Client: Which surface are we looking at? The target is VapC9 PIN-like domain-containing protein, from an archaeon, and the binder is an antibody Fv covering a mostly helical face of it, with a greasy strip of leucines bordered by charged and polar residues. These are the starting sequences, and I number each chain sequentially, with H: for heavy and L: for light.
Target: MGPSRADPMVSVLVDACGWVSLIDAGLNLDISLNEVVGMADLKITAGVKGELDALSETRGGLLLDLLYSRSEVIDSEHGHTDDALLALATQNRWPVLTVDRVLKKRLVESGCSYIEVTSGPSLRMVEA
Starting design: VH: EVQLLESGGDLIQPGGSLRLSCAASGVTSDNHIMSWVRQAPGKGLEWVSIIPPWPNPKYADSVKGRFTISRDNSKNTLYLQMHSLRAEDTAVYYCARYDLRTDIFVWGKGTTVTVSS VL: DIVMTQSPSFLSASVGDRVTITCRASQGIYKNLAWYQQKPGKAPKLLIQAASTLQSGVPSRFSGSGSGTEFTLTISSLQPEDFATYYCQQQRTFSLTFGQGTKVEIK

Structure prediction before any mutation:
């Protein structure tokens, strides 16, 4: 079952904390994302990938491989993870899956949307 | 506290088909990875197949094209559909469940498949 | 697939001995390595997760170390109930390959 459907794909930038929060909440990625954005493709930056790789010191590597099997690593001109995510979200109008309060605030101030994990648990889109 | 119980193992002739089931109890989340592992008599453990919580199963080369892993989350049940069985498929088949939050595999008790003329 | 190679394949030891088993991965797997103990007719029992994290109920004489490609399981003072086969398993990728096993027998 590939992404050959007629429906438009929505690109979603994934922050490391957002990924871990989604899994820890017990949410099904495909069902939860479909409810807020429809069909999605996932993108991570080199910085986010580095943060996820560092998680292998405290979390299982299958958590990492699960995301890598669904995502594309994309290049960024920024060295800092949050700066890279913000720049890409601004340039492309891609929402960011994150639970980082500082990044959420920066995204809103820049006219960008984010997806957060709620206590329900569920995903929620917060549009700019 | 998750418990796994395999069933469906049997004696079957080469070329036959068989479907294994693994019932899970004590499950609190859909965010788990399920796997089949087998052990031929007197041999080591061999990974067979894996299915993550969303579709993208993977298979060992020795079973590709012959075995199909699937899951039914509404019944908390994992399946292994086996076709074109060979003598080398003779093994105890274990179901294993990996919890993404705890990073621990839980194993079932195993079910025995014997492929013999 | 990541190939896991255990050494030795067979080990003969006496009660009280220090036993060391090695596991080598064909590529880096960080600390995503588990050790199992298996007795005849039983499912594998998880001893160590994440290379060094001892599981609940596992005696403290068991320990694990290593990262990257080289891993070691140590039994500091072998007991009669420790005669079993030991397996390592990489858990970095979905192809969850095992080492070939190390059978520990009484001398």
């Amino acid at each position: 079952m590939g992404p050959s459907r007629a429906d438009p794909m929505v690109s979603v930038l994934v922050d490391a904390c957002g990924w871990v929060s989604l899994i820890d909440a017990g949410l099904n990625l495909d069902i939860s994302l479909n409810e807020v954005v429809g069909m999605a493709d996932l993108k991570i930056t080199a910085g986010v990938k580095g943060e996820l790789d560092a998680l292998s010191e405290t979390r299982g590597g299958l958590l990492l491989d699960l995301l890598y099997s669904r995502s594309e690593v994309i290049d960024s001109e920024h060295g800092h993870t949050d700066d890279a995510l913000l720049a890409l979200a601004t340039q492309n109008r891609w929402p960011v899956l994150t639970v980082d309060r500082v990044l959420k605030k920066r995204l809103v101030e820049s006219g960008c949307s984010y997806i957060e994990v709620t206590s329900g648990p569920s995903l929620r889109m917060v549009e700019a | 506290e998750v418990q796994l119980l395999e069933s469906g193992g049997d004696l079957i002739q080469p070329g036959g088909s068989l479907r294994l089931s693994c019932a899970a109890s004590g499950v609190t989340s859909d965010n788990h990875i399920m796997s089949w592992v087998r052990q031929a008599p007197g041999k080591g453990l061999e990974w067979v197949s894996i299915i993550p919580p969303w579709p993208n199963p993977k298979y060992a080369d020795s079973v590709k094209g012959r075995f199909t892993i699937s899951r039914d989350n509404s019944k908390n049940t994992l399946y292994l559909q086996m076709h074109s069985l060979r003598a080398e498929d003779t093994a105890v088949y274990y179901c294993a469940r990996y919890d993404l939050r705890t990073d621990i595999f839980v194993w079932g008790k195993g079910t025995t498949v014997t492929v013999s003329s | 697939d990541i190939v896991m190679t255990q050494s030795p394949s067979f080990l003969s030891a006496s009660v009280g001995d220090r036993v060391t088993i090695t596991c080598r991965a064909s590529q880096g797997i960080y600390k995503n390595l588990a050790w199992y103990q298996q007795k005849p007719g039983k499912a594998p029992k998880l001893l160590i997760q994440a290379a060094s994290t001892l599981q609940s109920g596992v005696p403290s004489r068991f320990s694990g170390s290593g990262s990257g490609t080289e891993f070691t399981l140590t039994i500091s003072s072998l007991q009669p109930e420790d005669f079993a086969t030991y397996y390592c398993q990489q858990q970095r990728t979905f192809s969850l390959t095992f080492g070939q096993g190390t059978k520990v027998e009484i001398k």

Consultant: The greasy strip centres on the target's L62 and L66. H:I33, H:Y98, H:F105 and L:L96 pack on L62, while H:P52, H:P53 and H:W54 pack on L66. L:F94 reaches both leucines. Around this core, H:D103 forms a salt bridge with the target's R59, L:K31 forms one with E57, and H:N31 hydrogen-bonds to the backbone of I23 and L27. All of this, the structures as well as the effects on binding, is computed; none of it has been measured in a laboratory.

Client: Start in CDR-L3. What does L:T93N do?

Consultant: This variant is predicted to bind about as tightly as the parent, so the starting design remains the parent. L:T93 only grazes the target's L62 and D65, and L:N93 does the same. One small polar side chain replaces another at the margin, which probably explains why so little changes. H:D103 loses its packing on R59, without a visible penalty.

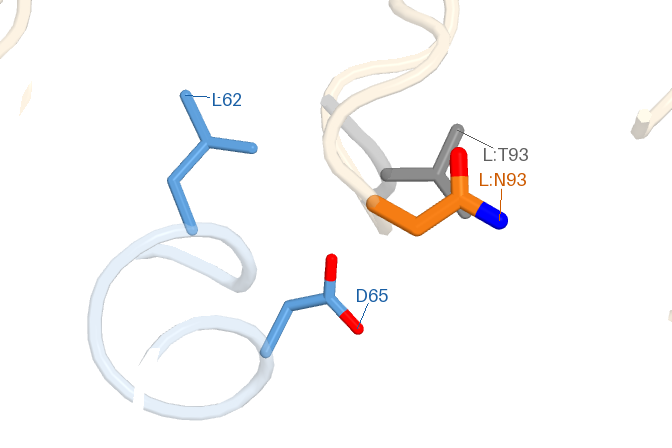
Close-up of L:T93N, with the old side chain in gray, the new one in orange and the target's L62 and D65 in blue. Throughout, dashed lines are the polar contacts of just the one model drawn; the text counts only contacts that most of the models share.

Client: Next, a pair in the heavy chain: H:K58Y/D103E, in CDR-H2 and CDR-H3. How does it fare?

Consultant: It is predicted to bind more tightly, and it becomes the new parent. H:D103 packs on the target's R59 and G60, bridges to R59 and hydrogen-bonds to the backbone of G60. H:E103 keeps the salt bridge and that hydrogen bond, though it no longer packs on G60. An acid facing an arginine is a sound match, but aspartate already provides one, so charge alone doesn't explain the gain. H:Y58, like H:K58, has no steady contact. Elsewhere, H:W54 gains a hydrogen bond to the backbone of L66 and L:R92 a salt bridge with D65. The replacements came together, so neither can claim the credit.

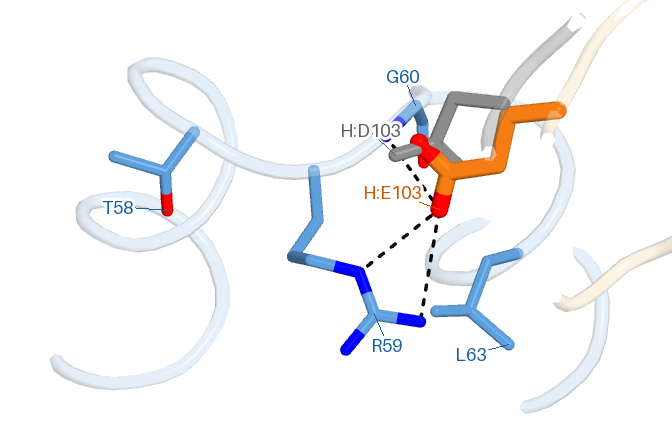
Close-up of H:D103E, with the target's T58, R59, G60 and L63.

Client: From that parent, what about H:N31Y/P53L, in CDR-H1 and CDR-H2?

Consultant: The prediction is weaker binding, and the parent stays. That is hard to read from the contacts, because H:Y31 makes more of them than H:N31: it packs on the target's I23, G26, L27 and N28 and hydrogen-bonds to the backbone of L27, N28 and L29. H:L53 still packs on L66, as H:P53 does. H:L100 loses its packing on I23 and gains L63. The contacts don't show which replacement does the harm.

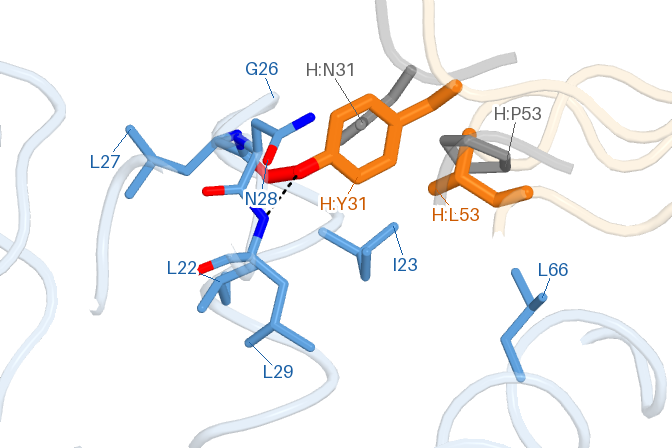
Close-up of H:N31Y/P53L, with the target's L22, I23, G26, L27, N28, L29 and L66.

Client: And H:I33L with L:K31G, one replacement in CDR-H1 and one in CDR-L1?

Consultant: Binding is predicted to be essentially unchanged, and the parent is kept. H:I33 packs on the target's L62, whereas H:L33 only skims L66. In this parent L:K31 is no longer a firm salt-bridge partner for E57, just a neighbour, so L:G31 gives up little. At position 33 the side chain stays greasy, which may be why the exchange is tolerated; H:L100 also picks up packing on L63.

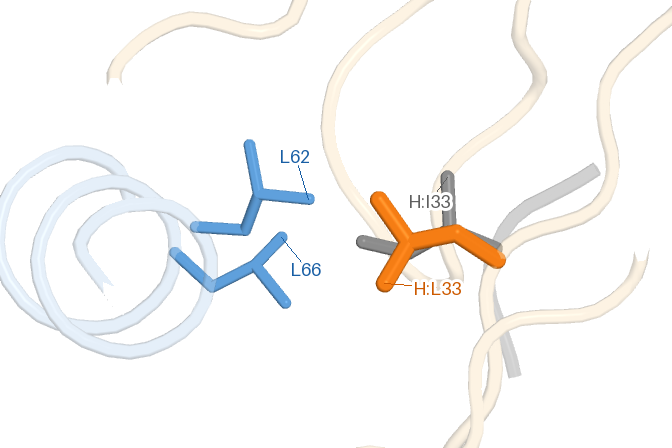
Close-up of H:I33L, with the target's L62 and L66.

Client: Back to CDR-H2. What happens with H:P55V?

Consultant: This variant is predicted to bind much more tightly, and it takes over as the parent. H:P55 just brushes the target's S69, while H:V55 packs on L66, S69 and R70. The likely reason is that valine's nonpolar side chain extends the greasy contact around L66. The neighbourhood shifts too: H:W54 hydrogen-bonds to N28 and H:Y58 to S69, and H:R101 packs on I23. In exchange, H:W54 gives up its hydrogen bond to the backbone of L66 and its packing on R70, and L:R92 loses its salt bridge with D65.

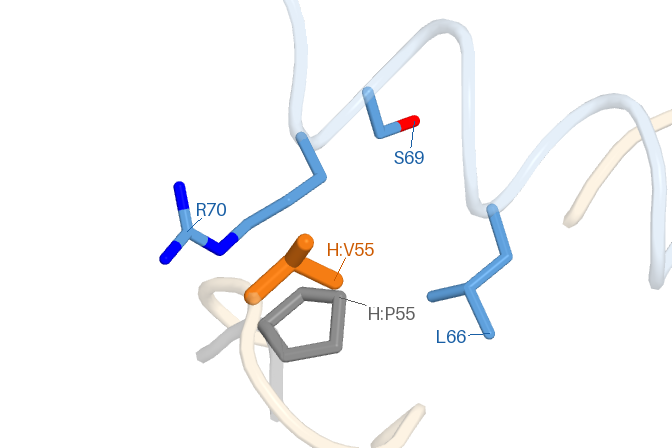
Close-up of H:P55V, with the target's L66, S69 and R70.

Client: Now H:S29F, early in CDR-H1. Does a large aromatic side chain matter there?

Consultant: Not noticeably: predicted binding is level with the parent, which stays in place. Neither H:S29 nor H:F29 has a steady contact with the target, so the added bulk probably has nothing to pack against. The small shifts elsewhere are mixed. H:D30 gains a hydrogen bond to N28 and H:L100 packs on L63, while the backbone of L:F94 loses its hydrogen bond to D65.

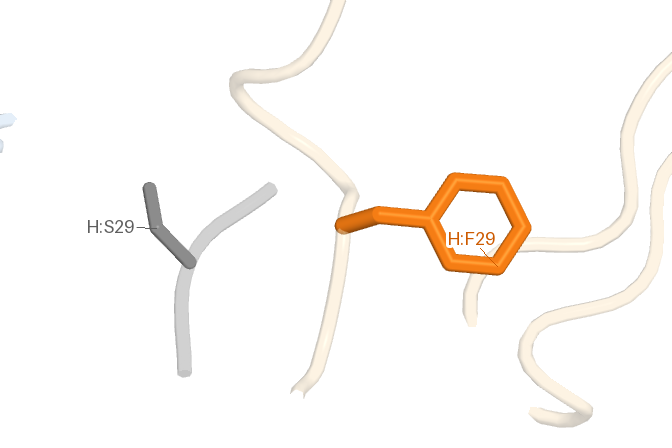
Close-up of H:S29F, with the old binder laid onto the new pose and no target residue close enough to be drawn.

Client: What if H:V55 changes again, alongside a CDR-H3 residue, as H:V55Q/R101F?

Consultant: Predicted binding is much weaker, so the parent is retained. H:Q55 still packs on the target's L66 and adds a hydrogen bond to S69, but the packing on S69 and R70 is gone. H:F101 keeps D24 and loses I23. Further away, H:W54 no longer packs on W19, H:L100 no longer packs on L66, and H:Y58 loses its hydrogen bond to S69. A polar glutamine may suit this greasy patch less well than valine, but the pair cannot be separated, so the blame is shared.

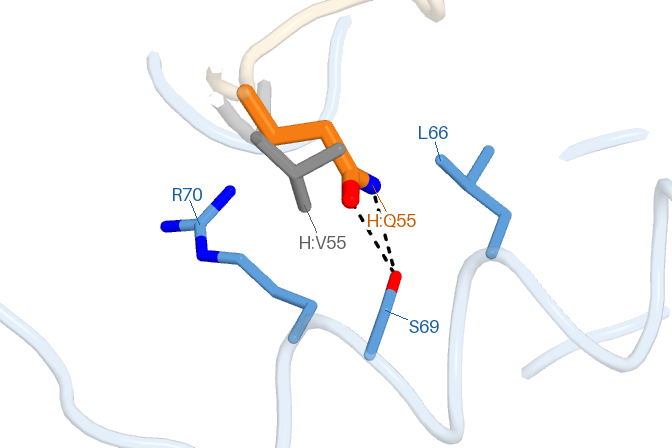
Close-up of H:V55Q, with the target's L66, S69 and R70.

Client: In CDR-L3, what does L:F94E do?

Consultant: It is predicted to bind far more weakly, and the parent stands. L:F94 packs on the target's L62, D65 and L66, and its backbone hydrogen-bonds to D65. L:E94 is left packing on D65 alone, with one negative charge close to another. Losing a greasy aromatic ring and gaining that repulsion is the likely cause. H:I33 and H:P52 pick up packing on L66, but this does not rescue the variant.

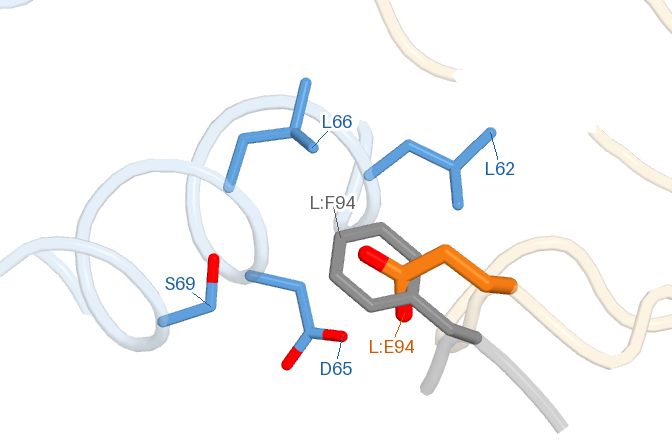
Close-up of L:F94E, with the target's L62, D65, L66 and S69.

Client: And H:P52V, in CDR-H2, where one nonpolar side chain replaces another?

Consultant: Here too the variant is predicted to bind much more weakly, and the parent is unchanged. Yet H:V52 packs on the target's L66, which H:P52 only grazes in this parent. The costs appear among the neighbours: H:V55 loses its packing on L66, H:W54 its packing on I23, and H:N31 its hydrogen bond to the backbone of G26. Proline stiffens a loop and valine does not, so the loop may settle differently, though that is only an inference. H:W54 regains R70 and L:R92 regains its salt bridge with D65, evidently without compensating.

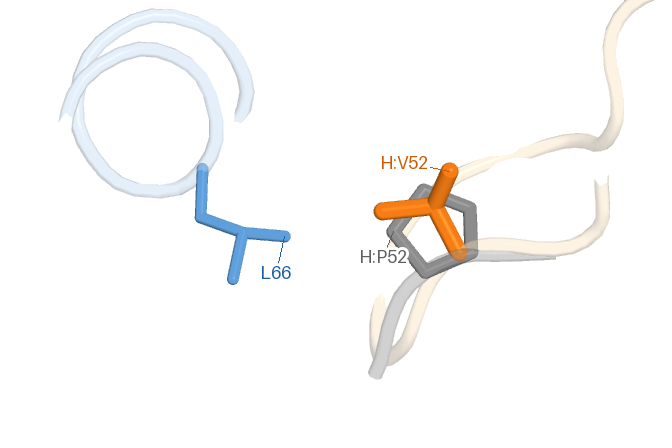
Close-up of H:P52V, with the target's L66.

Client: What about L:T93N/S95K, both in CDR-L3?

Consultant: No real change in binding is predicted, and the parent carries on. L:N93 touches the target's L62 and D65 as lightly as L:T93 does, and L:K95, like L:S95, has no steady contact. Side chains this marginal probably have little to win or lose.

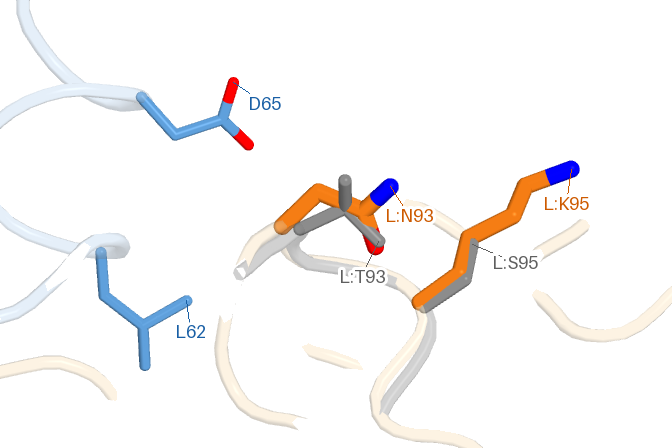
Close-up of L:T93N/S95K, with the target's L62 and D65.

Client: Then H:H32N, in CDR-H1?

Consultant: Predicted binding again matches the parent's, and the parent stays. Neither H:H32 nor H:N32 has a steady contact with the target, and the rest of the interface is undisturbed, which is consistent with the flat result.

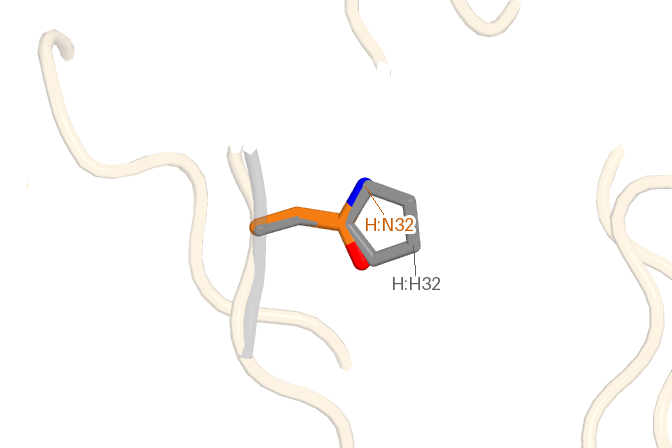
Close-up of H:H32N, with no target residue close enough to be drawn.

Client: Take H:P53L on its own this time. How does it do?

Consultant: Alone, it is predicted to bind more weakly, so the parent keeps its place. This suggests that the same replacement contributed to the weaker result of H:N31Y/P53L, although the parent was different then. H:P53 and H:L53 both pack on the target's L66, so the direct contact explains nothing. Around it, H:I33 loses its packing on L62, H:R101 its packing on I23, and H:N31 its hydrogen bond to the backbone of G26. As at H:P52, losing a stiff proline may let the loop shift.

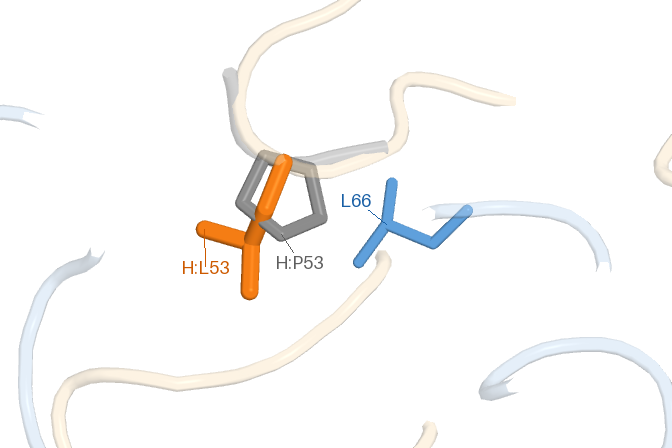
Close-up of H:P53L, with the target's L66.

Client: H:M34L, also in CDR-H1?

Consultant: This one is predicted to bind about equally well, and the parent remains. Neither H:M34 nor H:L34 reaches the target steadily, and both are nonpolar, so the exchange is probably a mild one. H:R101 loses its packing on I23, with no clear effect on the prediction.

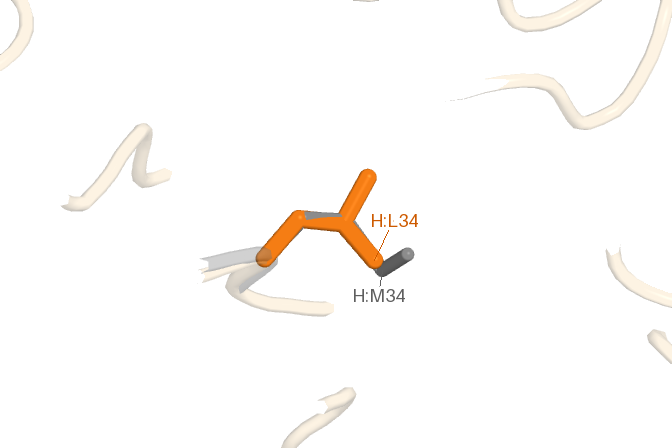
Close-up of H:M34L, with no target residue close enough to be drawn.

Client: And L:S95K by itself?

Consultant: There is no meaningful difference in predicted binding, and the parent is kept. The added positive charge finds no steady partner on the target, just as L:S95 has none. H:R101 again loses its packing on I23, so that contact seems dispensable on its own.

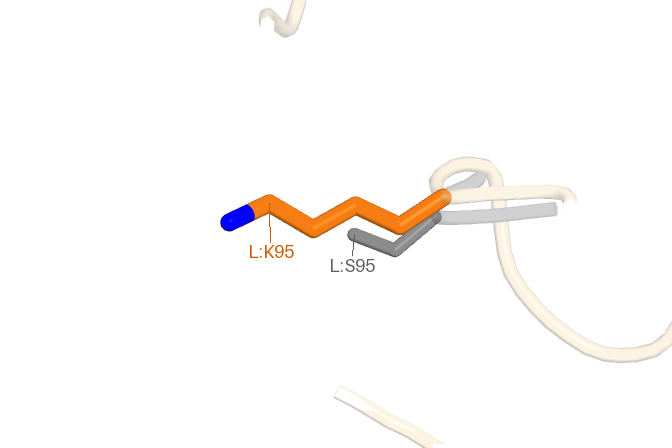
Close-up of L:S95K, with no target residue close enough to be drawn.

Client: In CDR-H3, what follows from H:F105V?

Consultant: Much weaker binding is predicted, and the parent holds. H:F105 packs on the target's L62, while H:V105 has no steady contact. Valine is nonpolar too, but smaller, so it probably leaves that leucine less well covered. H:L100 and H:R101 both lose I23 as well. H:L100 gains L63, and the backbone of H:W54 gains a hydrogen bond to R70.

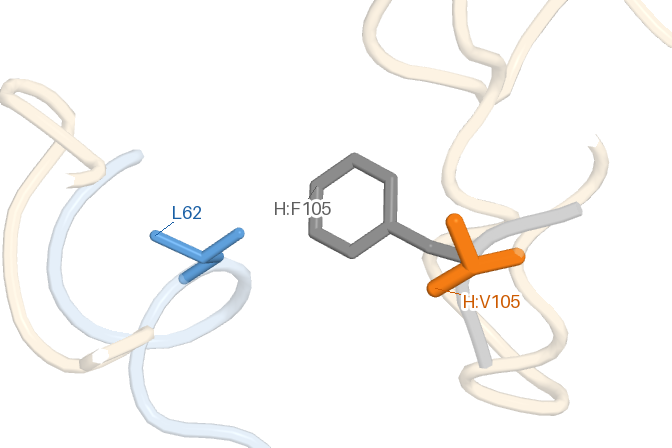
Close-up of H:F105V, with the target's L62.

Client: What about H:L100V with L:Q91M, in CDR-H3 and CDR-L3?

Consultant: This variant, too, is predicted to bind far more weakly, and the parent does not change. H:L100 packs on the target's I23 and L66; H:V100 keeps L66, gains L63 and loses I23. L:M91 grazes G61 and L62 much as L:Q91 does. More strikingly, H:W54 and H:V55 lose their packing on L66, and H:F105 loses L62. The shorter valine may fill the core less well, but the pairing leaves the share of each replacement open.

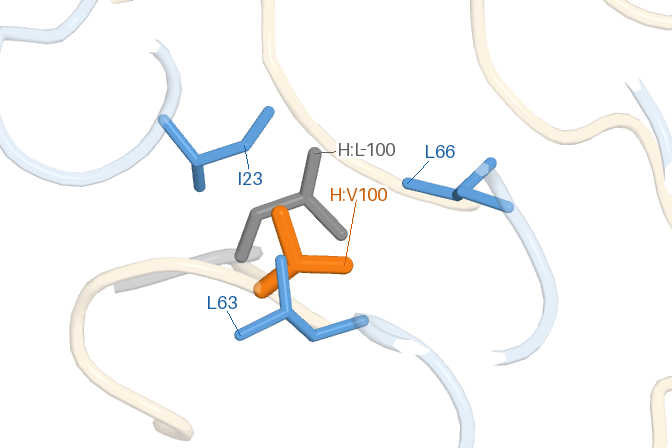
Close-up of H:L100V, with the target's I23, L63 and L66.

Client: And H:N31Q/E103N, in CDR-H1 and CDR-H3?

Consultant: It is predicted to bind more weakly, leaving the parent as it was. H:Q31 hydrogen-bonds to the backbone of the target's I23 and L27 and packs on I23 and G26, so it is well engaged. H:N103, by contrast, only skims R59 and G60, and the salt bridge with R59 is gone. Removing the negative charge opposite an arginine is the likelier cause, though the two replacements are not separated.

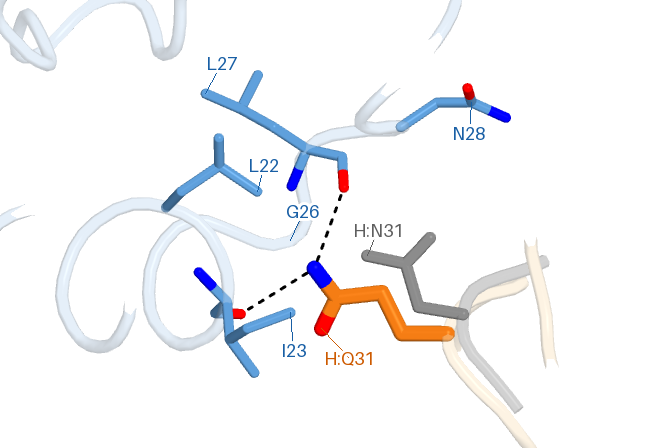
Close-up of H:N31Q, with the target's L22, I23, G26, L27 and N28.

Client: So which design comes out best overall?

Consultant: The parent that carries H:K58Y, H:D103E and H:P55V. It is predicted to bind far more tightly than the starting design, and its interface is modelled with confidence.
Final design: VH: EVQLLESGGDLIQPGGSLRLSCAASGVTSDNHIMSWVRQAPGKGLEWVSIIPPWVNPYYADSVKGRFTISRDNSKNTLYLQMHSLRAEDTAVYYCARYDLRTEIFVWGKGTTVTVSS VL: DIVMTQSPSFLSASVGDRVTITCRASQGIYKNLAWYQQKPGKAPKLLIQAASTLQSGVPSRFSGSGSGTEFTLTISSLQPEDFATYYCQQQRTFSLTFGQGTKVEIK

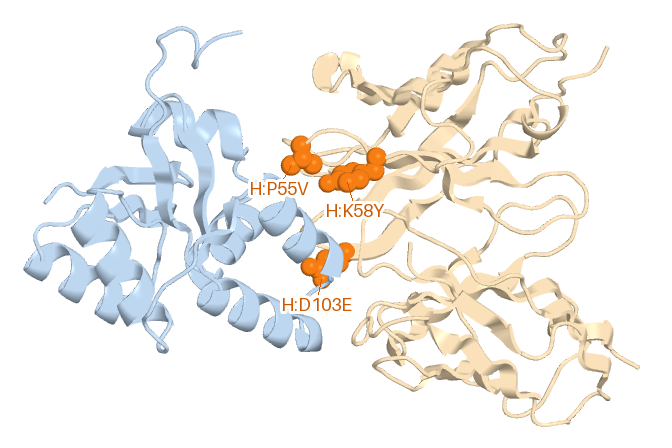
The whole final complex, with the target in pale blue, the binder in pale orange and the side chains that differ from the start as orange spheres.

Client: What, then, does this target want from a binder?

Consultant: Above all, the predictions favor greasy side chains over the target's L62 and L66. Phenylalanine is preferred at H:105 over the smaller valine, and at L:94 over glutamate, which also sits badly beside D65. At H:33, isoleucine and leucine look interchangeable, though leucine was tried only together with L:K31G. Leucine at H:100 is worth keeping; valine there goes with a large predicted loss, but alongside L:Q91M.

In CDR-H2, the predictions favor valine at H:55, which covers L66, S69 and R70, over proline. Glutamine looks poor there, with the caveat that H:R101F came with it. Prolines are favored at H:52 and H:53, where valine and leucine respectively weaken predicted binding even though they still touch L66. A direct contact is therefore no guarantee of a better design.

At the charged edge, an acid at H:103 suits R59. Glutamate arrives with a predicted gain, shared with H:K58Y, and asparagine with a loss, shared with H:N31Q. Asparagine at H:31 is the safe choice, since tyrosine and glutamine both appear in weaker variants, but never alone.

The replacements tried at H:29, H:32, H:34, L:93 and L:95 barely move the predictions, so those positions offer freedom rather than gains. What to avoid is a negative charge next to D65, a shrunken side chain over L62, and the loss of either CDR-H2 proline.